# Side-chain edits to a nanobody against a Helicobacter DUF4325 domain-containing protein

The starting design was a nanobody modelled against a largely helical face of a DUF4325 domain-containing protein from Helicobacter. All structures and binding effects described here were predicted by computation, not measured.

Target sequence: MLNVAEIIGKNIGVTTEDGEKLHNKIKETYKEGQKIEVSFDKVMVISHFLNVAIGKLYFEFPETSWDSLDKDIVYRGLSEDDDSLLKKEVIETAKFQSKNPNKAEEIQRKVLRRK

Starting binder: QVQLVESGGGSVQAGGSLRLSCAASGNTFRILSFGWFRQAPGKEREGVAALDLYRGKTYYADSVKGRFTVSLDNAKNTVYLQMNSLKPEDTALYYCAATNYAVSRYWYLEAEYDYWGQGTQVTVSA

Residues are numbered sequentially along each chain, not by an antibody scheme. The binder's CDR3 loop lay across target Val45 to Asn51 and reached Asp81, Asp82, Leu85 and Glu89. CDR2 met the target helix between Lys88 and Phe96, and CDR1 touched its Gln97. Each variant was built from the baseline, the best design up to that point.

## 1. Position 102

With valine in place of Ala102 in CDR3, the binder was expected to bind more tightly. Alanine had only grazed target Ser47 and Asn51. Valine rested against Glu89, and its backbone hydrogen-bonded to Asn51, although binder Arg55 lost its packing with Glu89. The branched side chain probably filled spare room. This variant became the baseline.

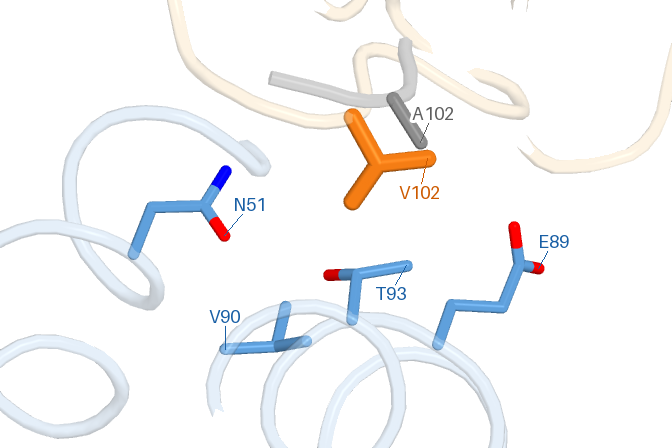
Valine in place of Ala102 near target Asn51 and Glu89, with the old side chain gray, the new one orange and target residues blue. These views use one predicted model apiece and draw its polar contacts as dashes; the description keeps to bonds found in a majority of the models.

## 2. Position 112

The variant with phenylalanine in place of Glu112 in CDR3 was predicted to bind far less tightly and could not be placed reliably. Glutamate had lain against target Ile46, Ser47 and His48, hydrogen-bonding to the backbone of the latter two. A carboxylate suits the exposed backbone amides at the start of a helix, whereas a phenyl ring cannot replace those bonds. The edit was dropped.

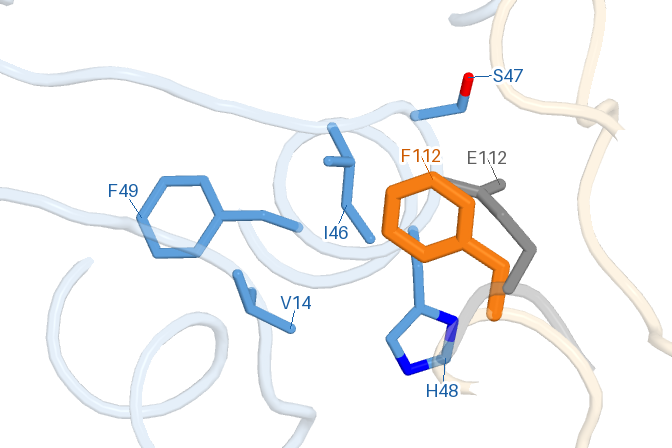
Phenylalanine in place of Glu112, overlaid on the earlier pose near target Ile46, Ser47 and His48.

## 3. Positions 30 and 31

Tyrosines in place of Arg30 and Ile31 in CDR1 gave a stronger predicted binder. Arg30 had brushed target Gln97, whereas Tyr30 settled against Ala104, and binder Arg55 regained its packing with Glu89. Position 31 made no lasting contact before or after. The added packing may have helped, but neither edit was tested alone. Both were kept.

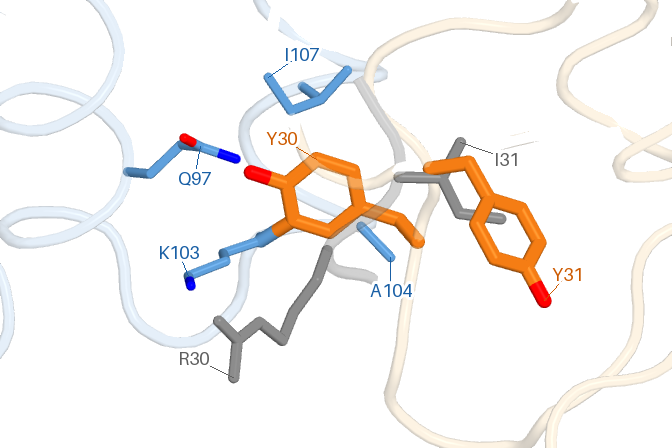
Tyrosines in place of Arg30 and Ile31, with the old binder overlaid on the new pose near target Gln97 and Ala104.

## 4. Position 55

Once methionine stood in place of Arg55 in CDR2, the modelled hold on the target tightened. Arginine had formed salt bridges with target Glu89 and Glu92 and a hydrogen bond to the Lys88 backbone. Methionine retained only the packing against Glu89, so the contacts did not explain the gain. The edit was carried forward.

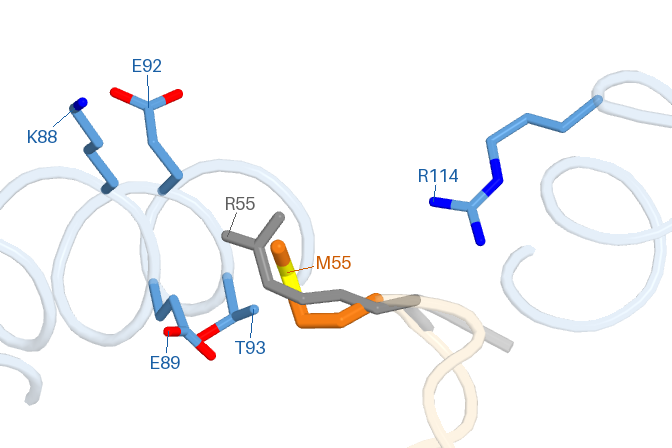
Methionine in place of Arg55 near target Lys88, Glu89 and Glu92.

## 5. Positions 54 and 104

With glycine in place of Tyr54 and arginine in place of Ser104, the binder was expected to bind far less tightly, and no dependable pose emerged. Tyr54 in CDR2 had covered target Thr93 and Phe96, while Ser104 in CDR3 had hydrogen-bonded to Glu89. Losing the ring, crowding the serine site or both could have been responsible. The baseline stood.

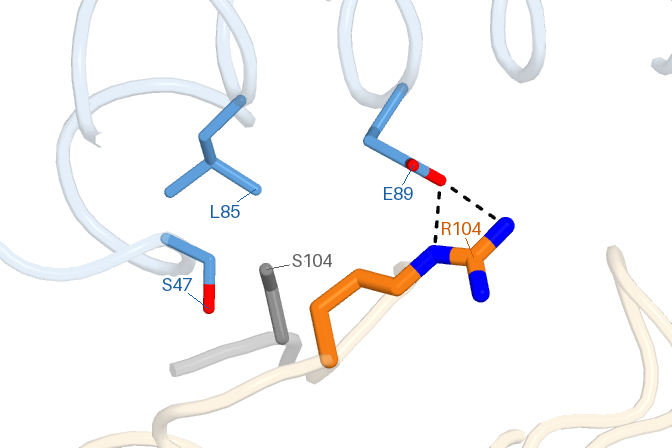
Arginine in place of Ser104 near target Ser47, Leu85 and Glu89.

## 6. Positions 54 and 102

The complex with phenylalanine in place of Tyr54 and glutamine in place of Val102 was predicted to be far weaker. Phenylalanine preserved the contacts with target Thr93 and Phe96, and the glutamine hydrogen-bonded to Asn51 and Thr93. However, binder Tyr30, Tyr101 and Tyr106 lost packing with target Ala104, Val52 and Ser47, respectively, suggesting a disturbed fit across the interface. Neither edit was kept.

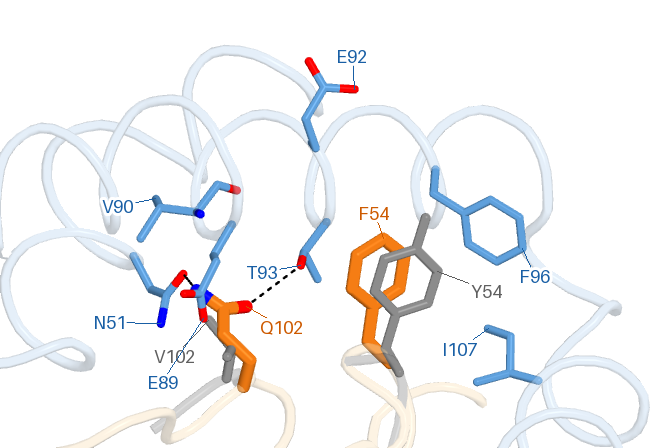
Phenylalanine in place of Tyr54 and glutamine in place of Val102 near target Asn51, Thr93 and Phe96.

## 7. Positions 101 and 106

Phenylalanine in place of Tyr101 and asparagine in place of Tyr106, both in CDR3, gave a weaker predicted binder. Phe101 still met target His48, Asn51 and Val52. Asn106 hydrogen-bonded to Ser47 but lacked tyrosine's bonds to Asp82 and the Val45 backbone and its contact with Leu85. The shorter reach was a plausible cause, though it was not isolated. Both edits were discarded.

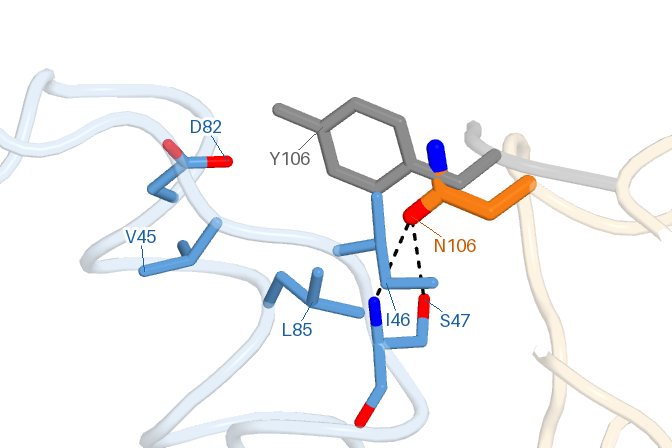
Asparagine in place of Tyr106 near target Val45, Ser47, Asp82 and Leu85.

## 8. Position 105

When lysine stood in place of Arg105 in CDR3, the computed hold stayed about the same. Lysine gave up the packing against target Asp81 but kept the salt bridge to Asp82, which apparently sufficed at this acidic patch. Arginine was retained.

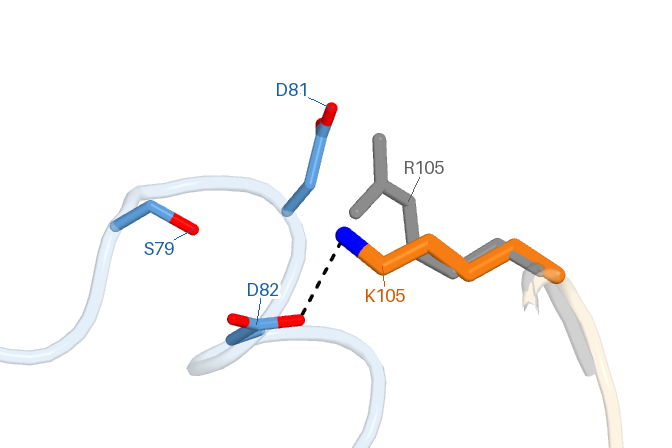
Lysine in place of Arg105 near target Asp81 and Asp82.

## 9. Position 112

With glutamine in place of Glu112, the binder was expected to bind less tightly. Glutamine kept the hydrogen bond to the target's His48 backbone and still bonded to Ser47, but no longer through its backbone. A neutral amide probably capped the helix less well than a carboxylate. Glutamate stayed.

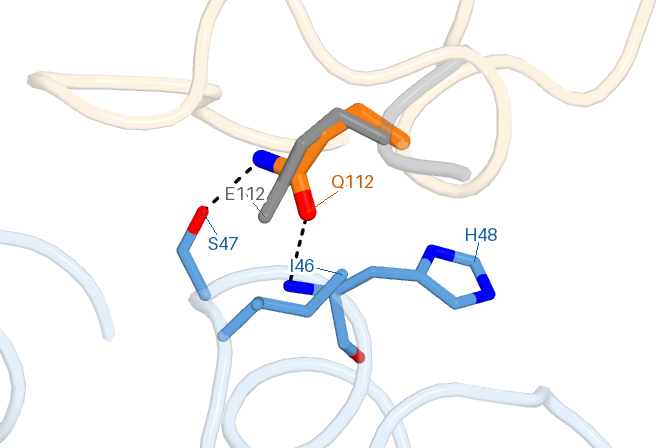
Glutamine in place of Glu112 near target Ile46, Ser47 and His48.

## 10. Position 103

The variant with aspartate in place of Val103 in CDR3 was predicted to bind far less tightly and found no convincing pose. Valine had hydrogen-bonded to target Ser47 through its backbone, which aspartate could also offer. A negative charge near target Leu85 and Glu89 may instead have been the problem. The edit was rejected.

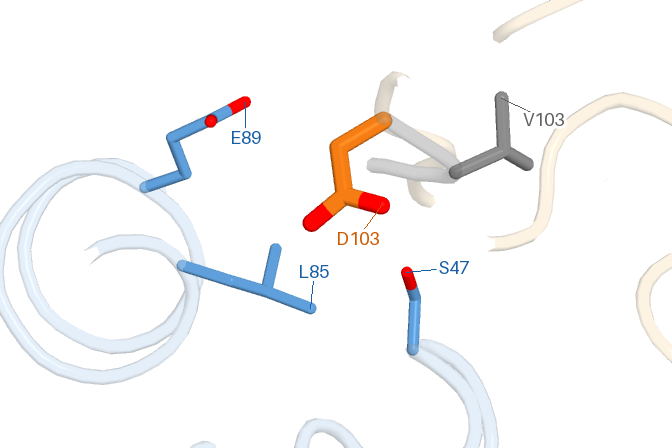
Aspartate in place of Val103, overlaid on the earlier pose near target Ser47, Leu85 and Glu89.

## 11. Position 112

Methionine in place of Glu112 gave a far weaker predicted binder whose placement was uncertain. Methionine has comparable reach but no oxygens to accept hydrogen bonds from the backbone of target Ser47 and His48, so length alone seemed insufficient. The baseline was unchanged.

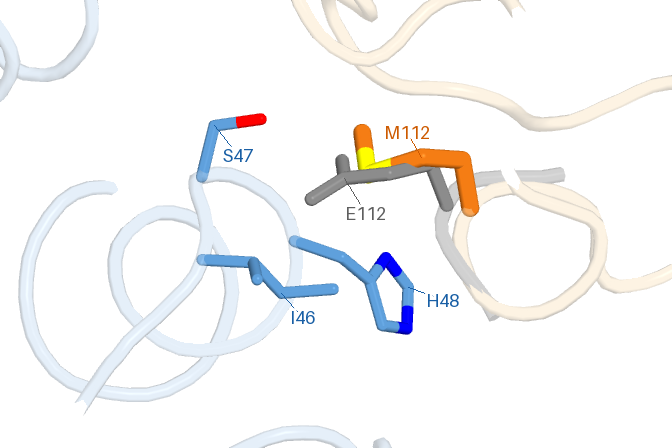
Methionine in place of Glu112 near target Ile46, Ser47 and His48.

## 12. Positions 32 and 114

With aspartate in place of Leu32 and glutamate in place of Asp114, the modelled hold tightened. In CDR1, Asp32 skimmed target Thr93 and Gln97 as leucine had, but no longer Ile107. In CDR3, the longer Glu114 leaned against target His48, which aspartate had scarcely reached. The gain could not be assigned to either edit, and both entered the baseline.

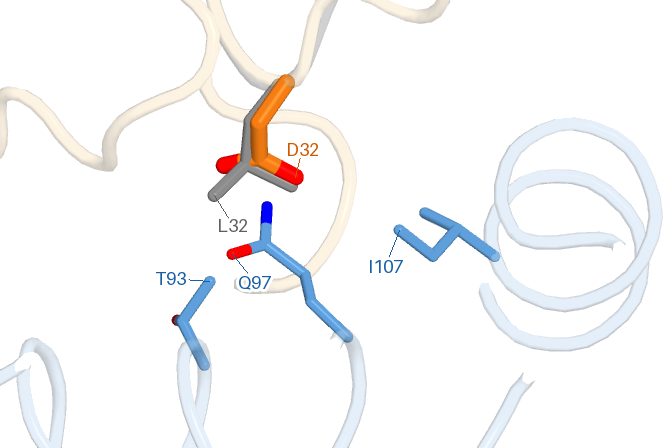
Aspartate in place of Leu32 near target Thr93, Gln97 and Ile107.

## 13. Position 30

With aspartate in place of Tyr30, the binder was expected to bind about as tightly. The ring's contacts with target Lys103, Ala104 and Ile107 gave way to a hydrogen bond from the binder backbone to Lys103. Binder Phe29 took up the contact with Ala104, perhaps compensating. Tyrosine remained.

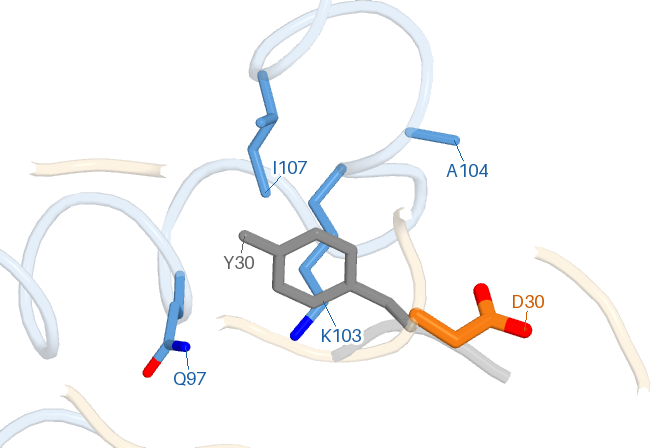
Aspartate in place of Tyr30 near target Lys103, Ala104 and Ile107.

## 14. Position 105

The complex with histidine in place of Arg105 was predicted to be about as tight as the baseline. Salt bridges to target Asp81 and Asp82 were exchanged for a hydrogen bond to Asp82 and packing with Asp81 and Leu85. A full positive charge therefore seemed dispensable. The edit was not adopted.

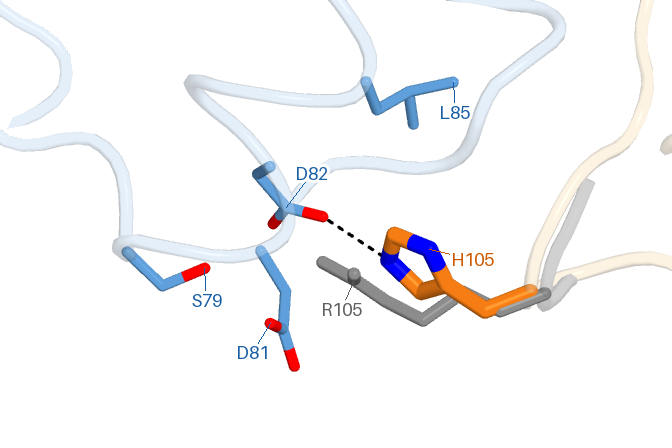
Histidine in place of Arg105 near target Asp81, Asp82 and Leu85.

## 15. Position 114

Methionine in place of Glu114 left the predicted binding essentially unchanged. Both side chains lay against target His48, suggesting that this contact did not rely on charge. Glutamate was kept.

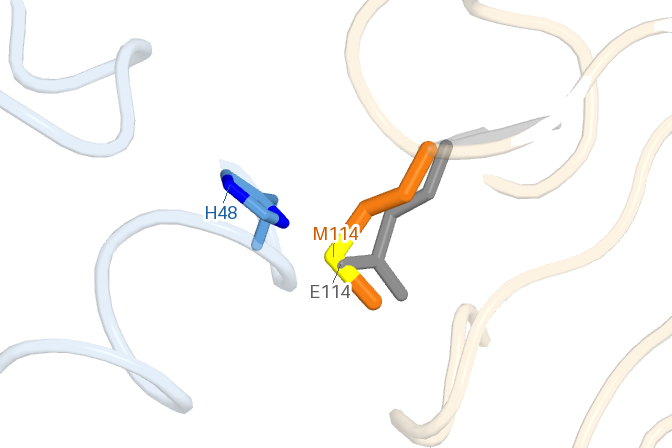
Methionine in place of Glu114 beside target His48.

## 16. Positions 111 and 112

Once leucine stood in place of Ala111 and valine in place of Glu112 in CDR3, the computed hold loosened greatly. Leu111, like alanine, only grazed target Val14. Val112 merely brushed Ile46 and lacked the bonds to Ser47 and His48. The pose shifted, and binder Tyr30, Asn100 and Tyr101 lost contacts. This matched the other replacements of Glu112, although leucine may have contributed. Both edits were dropped.

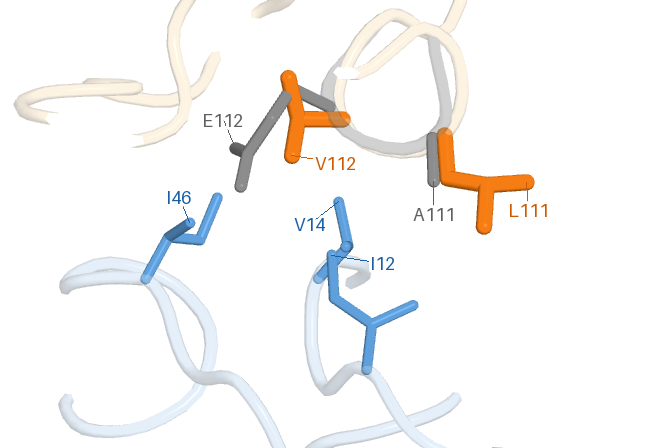
Leucine in place of Ala111 and valine in place of Glu112, with the old binder overlaid on the new pose near target Val14 and Ile46.

## 17. Positions 54 and 105

With tryptophan in place of Tyr54 and asparagine in place of Arg105, the binder was expected to bind far less tightly. Tryptophan lost tyrosine's fit against target Thr93, Phe96 and Ile107, only skirting Glu89, Glu92 and Thr93. Asparagine made no lasting contact, abandoning Asp81 and Asp82. Either loss could have mattered, and neither edit was kept.

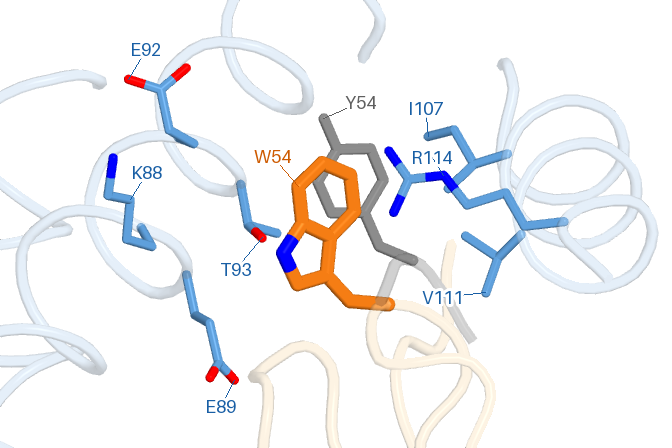
Tryptophan in place of Tyr54 near target Glu89, Glu92, Thr93 and Ile107.

## The resulting design

The best design was variant 12, which carried Tyr30, Tyr31, Asp32, Met55, Val102 and Glu114. Its interface was modelled with confidence, and it was predicted to bind far more tightly than the starting design.

Final binder: QVQLVESGGGSVQAGGSLRLSCAASGNTFYYDSFGWFRQAPGKEREGVAALDLYMGKTYYADSVKGRFTVSLDNAKNTVYLQMNSLKPEDTALYYCAATNYVVSRYWYLEAEYEYWGQGTQVTVSA

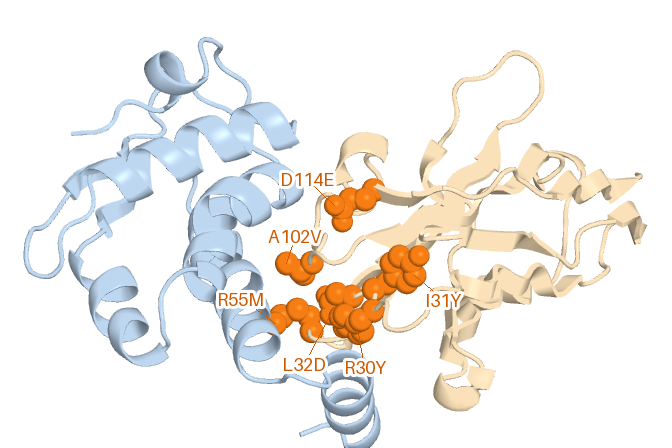
The whole final complex, with the target pale blue, the binder pale orange and side chains that differ from the start as orange spheres.

The predictions favored an interface carried by CDR3, most clearly by glutamate at 112 bonding to the backbone of target Ser47 and His48. They also favored valine at 102 and 103, and methionine over arginine at 55. Paired edits suggested, less firmly, keeping tyrosine at 54 against target Thr93 and Phe96, serine at 104 beside Glu89, and tyrosine at 106 spanning Val45 to Asp82.

Position 105 accepted arginine, lysine or histidine, each able to bond to target Asp82. Position 30 tolerated tyrosine or aspartate, and position 114 glutamate or methionine. The changes most clearly disfavored were a negative charge at 103 and any loss of the carboxylate at 112, especially to a nonpolar side chain.